Mutating a nanobody against an AraC/XylS-type helix-turn-helix protein

The surface this nanobody covers is mostly helical, with some adjoining loop, and it mixes hydrophobic side chains with polar and charged ones. It belongs to an HTH araC/xylS-type domain-containing protein from a Gammaproteobacteria bacterium. All structures and binding outcomes here come from a predictive model, and none is measured.

Target sequence: MSSIQQLISEVDLTMLSPIQLAQEQGMSRRTLERHLQSKFAVTPLQLQHYARIKNARKILINSKQSLAAIALECGYYDQAHFNNHFKEQTGETPEAYRHRKLDRLKN

Starting nanobody: QVQLQESGGGLVQAGGSLRLSCAASGSTVSDYPVTWYRQAPGKQREWVATMNPAGRTAYASSVEGRFTLSRDNAKNTVYLQMNSLKPEDTAVYYCNLFILLFNYWGQGTQVTVSS

Predicted starting complex, target first:
Amino acid sequence: MSSIQQLISEVDLTMLSPIQLAQEQGMSRRTLERHLQSKFAVTPLQLQHYARIKNARKILINSKQSLAAIALECGYYDQAHFNNHFKEQTGETPEAYRHRKLDRLKN
Amino acid sequence: QVQLQESGGGLVQAGGSLRLSCAASGSTVSDYPVTWYRQAPGKQREWVATMNPAGRTAYASSVEGRFTLSRDNAKNTVYLQMNSLKPEDTAVYYCNLFILLFNYWGQGTQVTVSS
Repeated sequence: MSSIQQLISEVDLTMLSPIQLAQEQGMSRRTLERHLQSKFAVTPLQLQHYARIKNARKILINSKQSLAAIALECGYYDQAHFNNHFKEQTGETPEAYRHRKLDRLKN
Repeated sequence: QVQLQESGGGLVQAGGSLRLSCAASGSTVSDYPVTWYRQAPGKQREWVATMNPAGRTAYASSVEGRFTLSRDNAKNTVYLQMNSLKPEDTAVYYCNLFILLFNYWGQGTQVTVSS
């Protein structure tokens, strides 16, 4: 079971700022981050990688930004790193993902 | 707690220049992507420009060649230099800092370009 999937479900439902989310849970941002890492048994690097992919999927569907721009906005060094990591994590390139999702929405 | 404060907006004639600032506290701007968005009245928020931690930048086609991002790590501030301003650049400009799963926003700064 991916603890990261559970975290994404909870965060996606609220879409609150970290301060608002921490306030609702009665804790500081640092404490919230520690609890997420502890609860879901993930390293900070793994959480960062997952957050980047989650954010990228959102921007790919909701904007017309170039893949190079999305890569930078999501924290990648460049488009090549973005393409490789996205494919490694999701099984398809960002371009293929965007095309597939936008065709589905048009249909 | 992470806070962002935009400043530097104002009223300017077409062809003029402004420099916007996004000062951060509670986090380091050079560790995460910093993005500028803008929103004109009655329109959806529009992506303007992004700088990643390595200092690489990308710009919306509507502003490329006119707007330039820069960063001052000592002041923990990102700047948006806006040259050759046009009336269609009129909007509230927001900076955004993407940390982990969260996006942090400032309150925005108004830019008004008169013809």

Numbering runs sequentially along each chain and follows no antibody scheme. In the starting model, the nanobody's CDR2 loop lies against target A69, L72, E73 and Y77, while CDR1 meets E73 and G75. From the framework, Y37 hydrogen bonds to target E73 and W47 rests on Q65 and A69. CDR3 spreads F98, L100 and L101 over target E33, L47, Q48, A51, N55 and C74. Each step mutates the baseline, meaning the best design so far, and is compared with it.

Step 1 changes Y to W at position 104, in CDR3. For this variant, the predicted strength of binding persists. The tyrosine only grazes target R29, whereas the broader tryptophan ring lies against it, and binder L101 picks up target L13. The added contact brings no clear benefit, so the baseline keeps Y104.

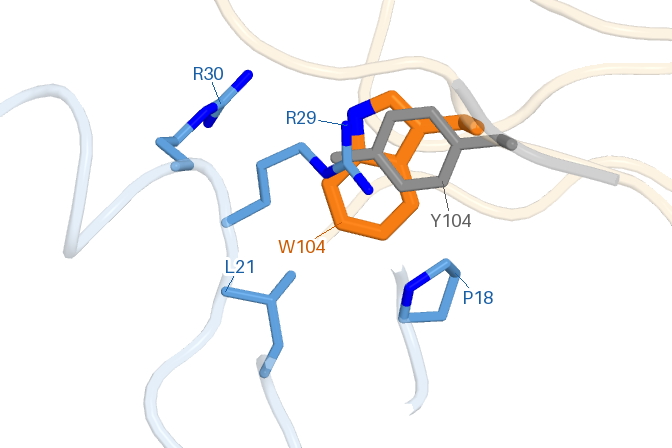
Y to W at position 104, with the old side chain gray, the new one orange, and target P18, L21, R29 and R30 blue. Throughout, dashed lines are the polar contacts of just the one model drawn; only those that persist from model to model count as bonds in the text.

Step 2 changes L to R at position 100, in CDR3. Swapping in arginine is predicted to leave the nanobody a far weaker binder. The leucine sits against target E33, L47 and Q48, and the variant cannot be placed reliably on the target. Despite the nearby glutamate, the site probably suits a compact hydrophobic group better than a long charged one. L100 stays.

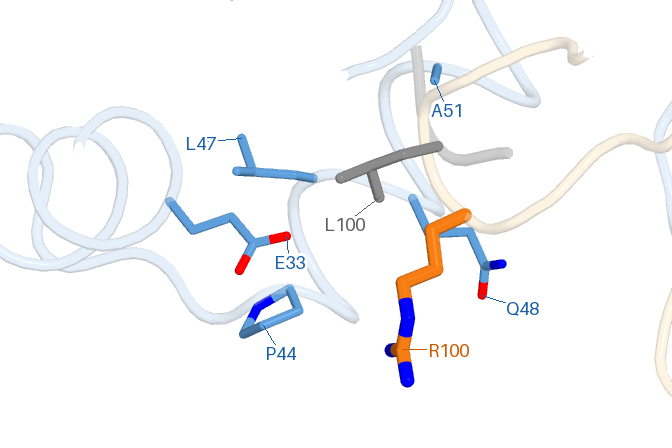
L to R at position 100, with target E33, P44, L47, Q48 and A51.

Step 3 pairs T to I at position 57, in CDR2, with N to D at position 103, in CDR3. For this variant, we'd expect binding to be much weaker than the baseline's. T57 only brushes target L72, as N103 does target N55, yet the variant has no dependable bound arrangement. Such light contacts do not explain the loss, and neither mutation can be singled out. Both are dropped.

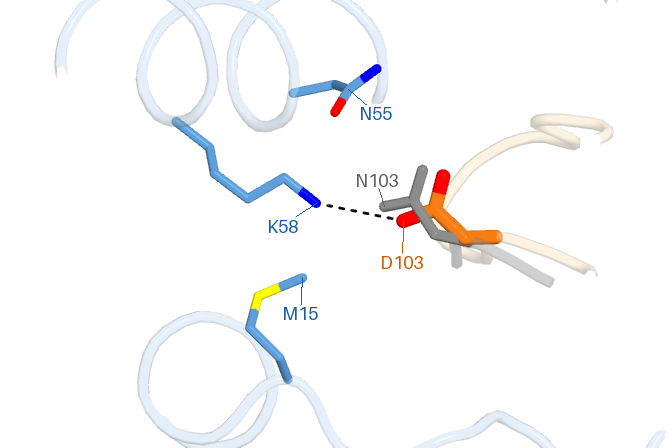
N to D at position 103, with target M15, N55 and K58.

Step 4 changes F to I at position 98 and F to V at position 102, both in CDR3. The computed strength of binding shrinks sharply. F98 covers target A51, N55 and C74, while F102 skims V11, L16 and S17. With both rings replaced, the docking becomes uncertain. Smaller, beta-branched side chains may fill the space poorly or reshape the loop, but their effects cannot be separated. The baseline stands.

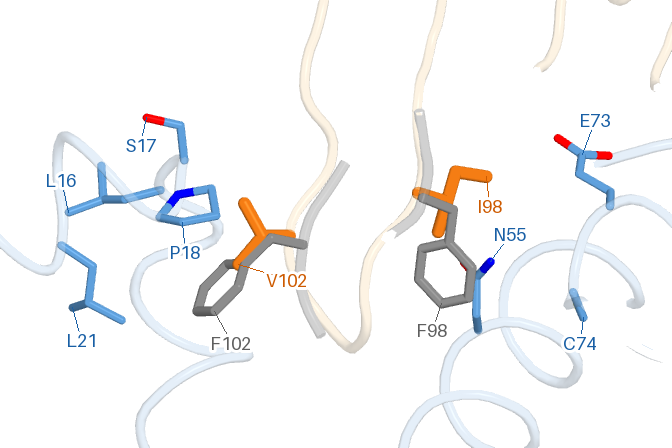
F to I at position 98 and F to V at position 102, laid onto the earlier pose, with target residues including L16, S17, N55 and C74.

Step 5 changes A to N at position 58, in CDR2. Swapping in asparagine is expected to make the nanobody a weaker binder. The alanine methyl meets target A69, and the variant finds no convincing fit. Two alanines in contact imply a close approach, which may leave little room for a polar amide. A58 stays.

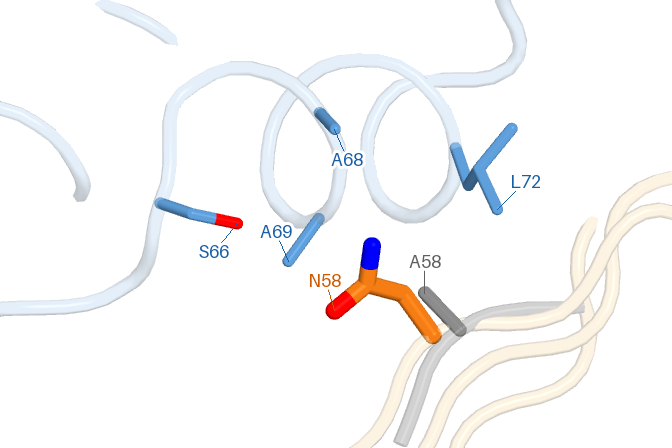
A to N at position 58, with target S66, A68, A69 and L72.

Step 6 combines T to F at position 57 with L to R at position 100. We'd expect binding far below the baseline's. Beforehand, T57 lightly touches target L72 and L100 rests on E33, L47 and Q48; afterward, the complex is too uncertain to read. The arginine alone does comparable harm in step 2, so this says little about the phenylalanine. Neither is kept.

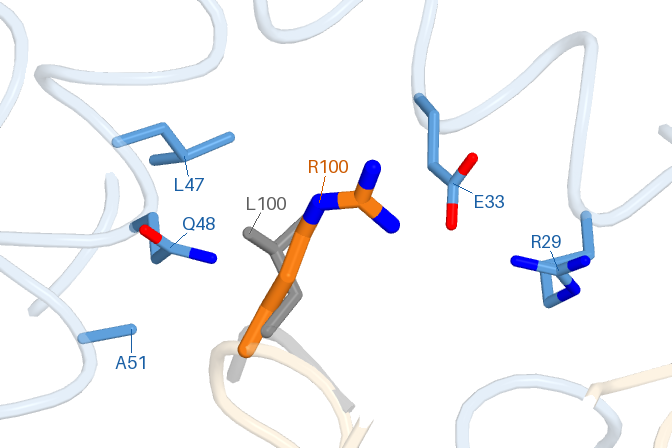
L to R at position 100, laid onto the earlier pose, with target R29, E33, L47, Q48 and A51.

Step 7 changes F to R at position 98 and I to Y at position 99, both in CDR3. For this variant, the predicted strength of binding grows. Where F98 lay on target A51, N55 and C74, R98 keeps N55 and forms a salt bridge with E73. I99 had no steady partner, but Y99 rests on target P18, a common pairing of aromatic ring and proline.

Their neighbors adjust too. Binder L100 trades target E33 for A51 and gains a backbone hydrogen bond to N55, while binder L101 reaches target K54. Charge pairing and a better seated loop plausibly both help, though neither mutation is tested alone. The pair enters the baseline.

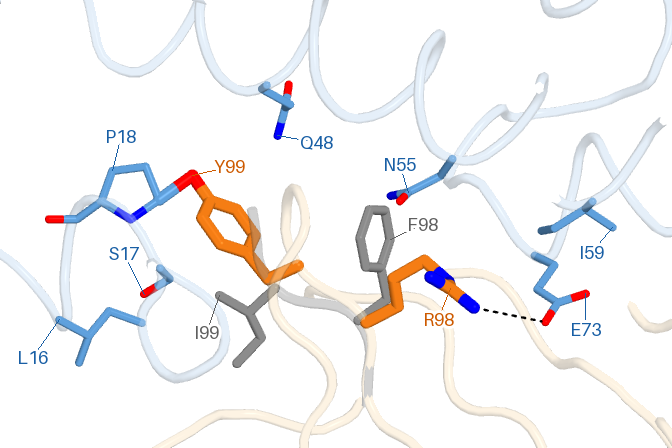
F to R at position 98 and I to Y at position 99, with the old binder laid onto the new pose and target residues including P18, N55 and E73.

Step 8 changes S to P at position 27, in CDR1. Swapping in proline leaves an equally good binder in the prediction. Neither residue holds a target contact, although binder L100 loses target Q48. The loop seems to tolerate a stiffer backbone here without profiting from it, and S27 stays.

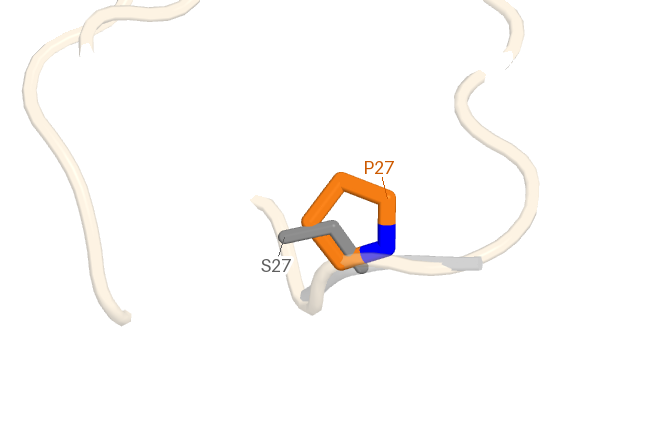
S to P at position 27, with the old binder laid onto the new pose and no target residue near enough to draw.

Step 9 changes F to G at position 102. For the glycine variant, we'd expect much weaker binding than the baseline's. In this baseline the ring lies across target L13, L16 and S17, and the variant settles into no trustworthy position. Glycine both removes the side chain and loosens the backbone, so either could be responsible. The mutation is discarded.

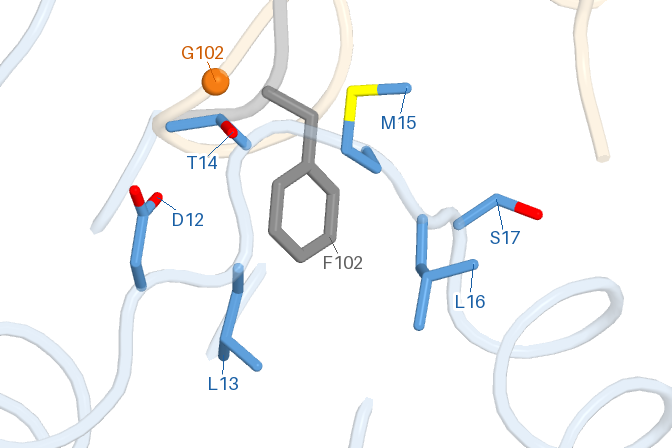
F to G at position 102, laid onto the earlier pose, with target D12 through S17.

Step 10 changes S to T at position 27. The modelled strength of binding holds steady. Like serine, threonine makes no lasting contact with the target, so its extra methyl probably has nothing to cover. The baseline is unchanged.

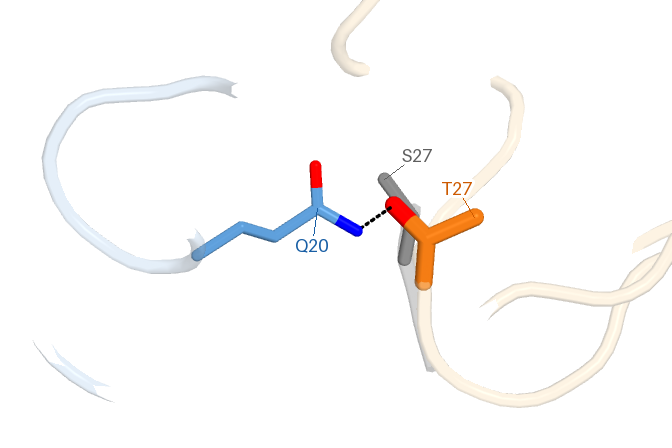
S to T at position 27, with target Q20.

Step 11 changes P to S at position 33, in CDR1, and T to Y at position 50, in CDR2. Swapping in both is predicted to leave a much weaker binder. P33 sits on target E73 and G75, and T50 on L72 and E73; the variant's placement is unresolved. Serine may relax CDR1 and tyrosine may crowd the interface, but the pair does not show which matters. Both are dropped.

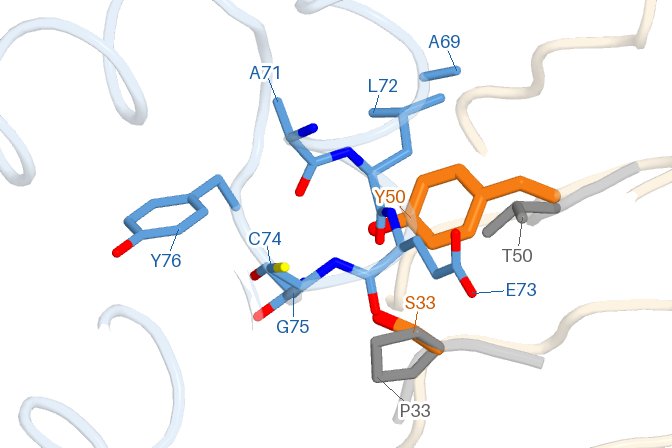
T to Y at position 50 and P to S at position 33, laid onto the earlier pose, with target A69 and A71 through Y76.

Step 12 changes L to W at position 100. We'd expect binding to be far weaker than the baseline's. Leucine fits against target L47, Q48 and A51, with its backbone hydrogen bonded to N55. Tryptophan instead lies on P44 and L47 without that bond, and binder L101 loses target K54. Taken with the arginine result, this suggests that size and shape matter here and that hydrophobicity is not enough. L100 stays.

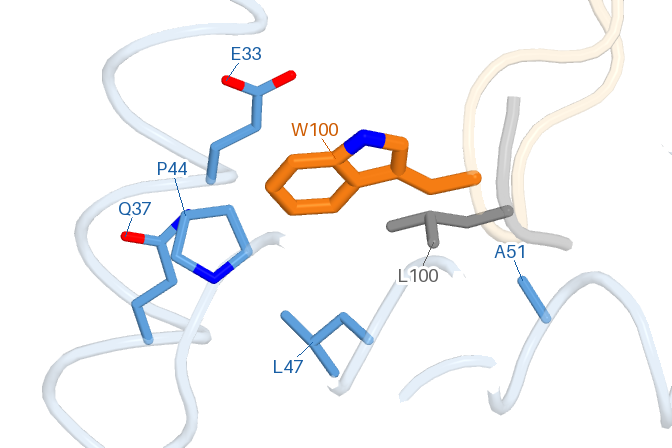
L to W at position 100, with the old binder laid onto the new pose and target E33, Q37, P44, L47 and A51.

Step 13 changes Y to H at position 32, in CDR1. For the histidine variant, the computed strength of binding grows. Neither ring steadily touches the target, but binder R98 gains a hydrogen bond to target N55. The effect appears indirect, perhaps because the smaller ring lets CDR3 settle differently. H32 joins the baseline.

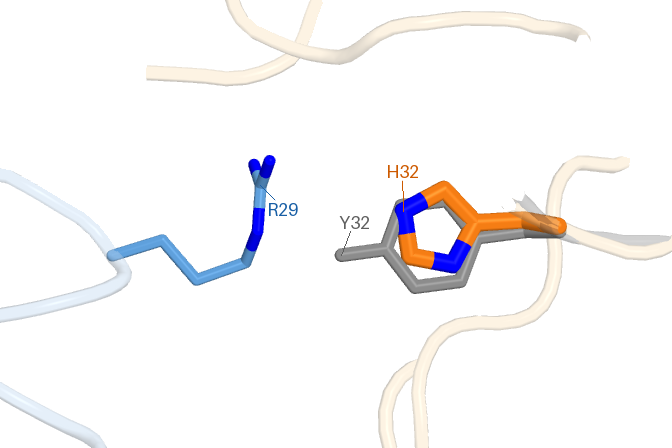
Y to H at position 32, with the old binder laid onto the new pose and target R29.

Step 14 changes F to A at position 102. Swapping in alanine is expected to leave the nanobody about as good a binder. In this baseline F102 merely grazes target L32, and alanine brushes L13, T14 and L16. The ring looks dispensable here, which hints that glycine's problem in step 9 is flexibility, although the two baselines differ. F102 is retained.

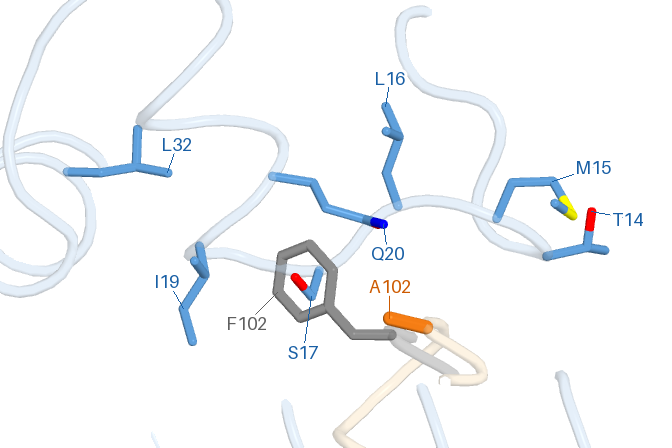
F to A at position 102, with target residues including T14, L16, S17 and L32.

Step 15 changes Y to N at position 104. For this variant, we'd expect binding to fall far short of the baseline's. The tyrosine's faint contact with target R29 disappears, binder Y99 also loses R29, and binder R98 loses its hydrogen bond to target N55. Since tryptophan is tolerated in step 1, an aromatic ring here may brace CDR3. Y104 stays.

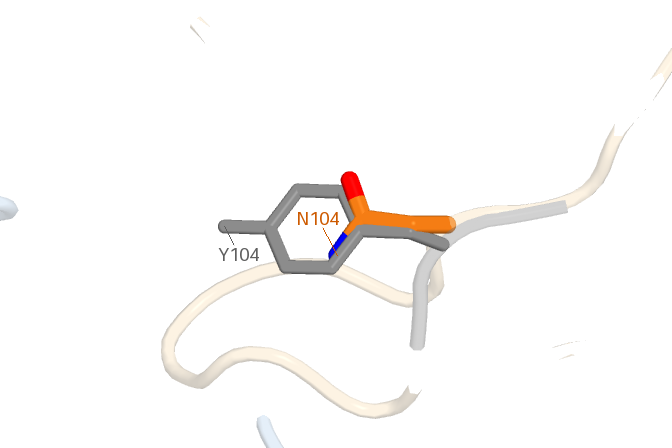
Y to N at position 104, with the old binder laid onto the new pose and no target residue within drawing range.

Step 16 changes T to S at position 35, in CDR1, and N to Q at position 103, in CDR3. The predicted strength of binding increases. Serine touches target E73 as lightly as threonine does, and neither amide at 103 has a steady partner. Binder R98 now lies against E73, but gives up its hydrogen bond to that residue's backbone, along with its packing and hydrogen bond to target N55. This exchange does not clearly explain the gain or assign it to either mutation. Both are carried forward.

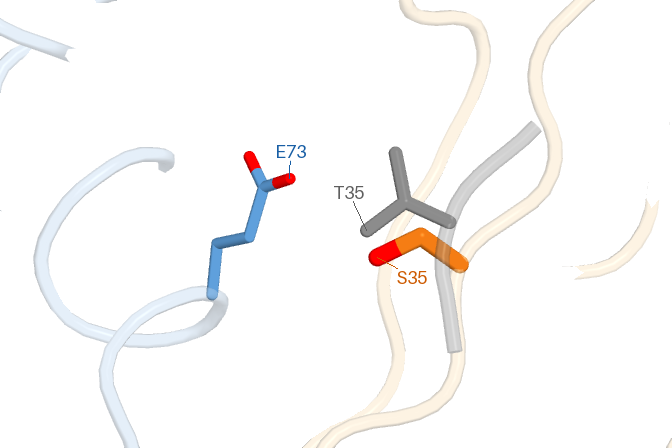
T to S at position 35, with target E73.

Step 17 changes T to M at position 50. Swapping in methionine is predicted to leave a far weaker binder. Threonine nestles against target L72 and E73, and no reliable complex emerges with the longer side chain. As with the tyrosine in step 11, a shortage of room is a reasonable inference, and here the position is tested alone. T50 stays.

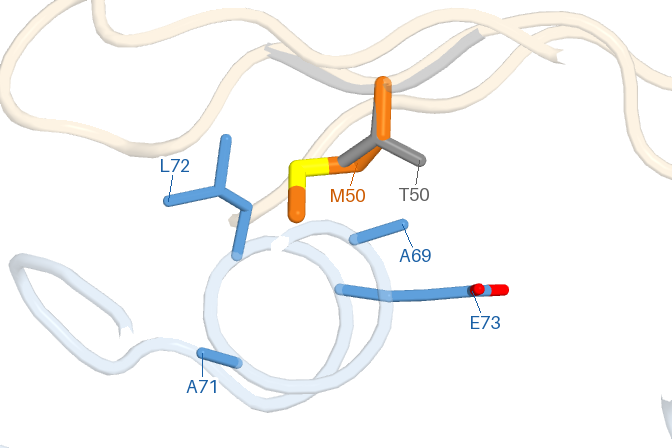
T to M at position 50, laid onto the earlier pose, with target A69, A71, L72 and E73.

Step 18 changes T to K at position 28, in CDR1. We'd expect binding on par with the baseline's. Neither residue engages the target consistently, so the added charge apparently finds no partner. T28 is kept.

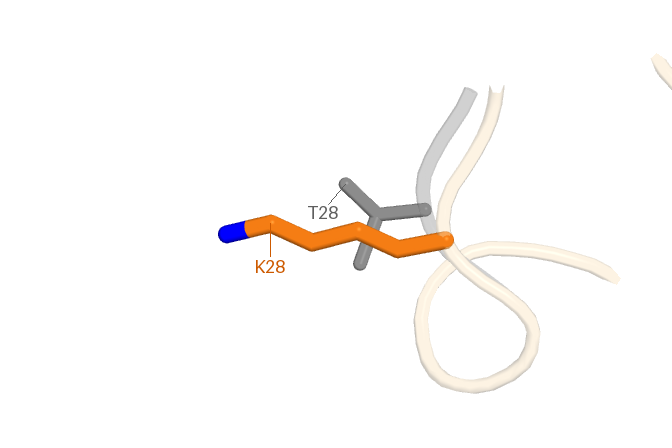
T to K at position 28, with no target residue close enough to show.

The best design overall is the one from step 16. It carries Y to H at position 32, T to S at position 35, F to R at position 98, I to Y at position 99 and N to Q at position 103. Its predicted binding is far better than the starting nanobody's, with moderate confidence in the modelled interface.

Final nanobody: QVQLQESGGGLVQAGGSLRLSCAASGSTVSDHPVSWYRQAPGKQREWVATMNPAGRTAYASSVEGRFTLSRDNAKNTVYLQMNSLKPEDTAVYYCNLRYLLFQYWGQGTQVTVSS

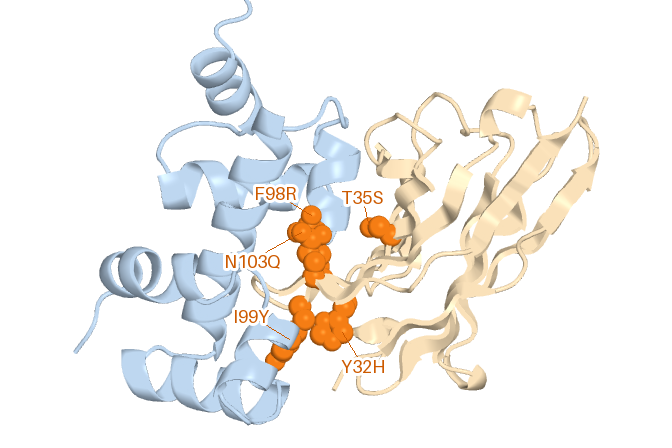
The whole final complex, with the target pale blue, the binder pale orange and the side chains that differ from the start as orange spheres.

The predictions favor a binder that surrounds target E73, with a salt bridge from R98, a hydrogen bond from Y37, and compact P33 and T50 alongside. Nearby, binder W47 and a small A58 cover target A69. Binder N52, A54 and R56 cover target L72 and Y77, with N52 and R56 hydrogen bonding to the target's loop backbone. Positions 37, 47, 52, 54 and 56 are never mutated, so their importance rests on modelled contacts alone.

In CDR3, the predictions favor leucine at 100 against target L47, Q48 and A51, with its backbone bonded to N55, and binder L101 beside it on A51 and K54. Aromatic residues appear to suit 99 and 104, which both end up against target R29. Binder H32 and the pairing of S35 with Q103 are favored despite little direct contact, while the mutations tried at 27 and 28 make little difference.

The predictions disfavor larger side chains at 50 and 58, arginine or tryptophan at 100, glycine at 102 and asparagine at 104. They also disfavor isoleucine at 57 combined with aspartate at 103, and isoleucine at 98 combined with valine at 102.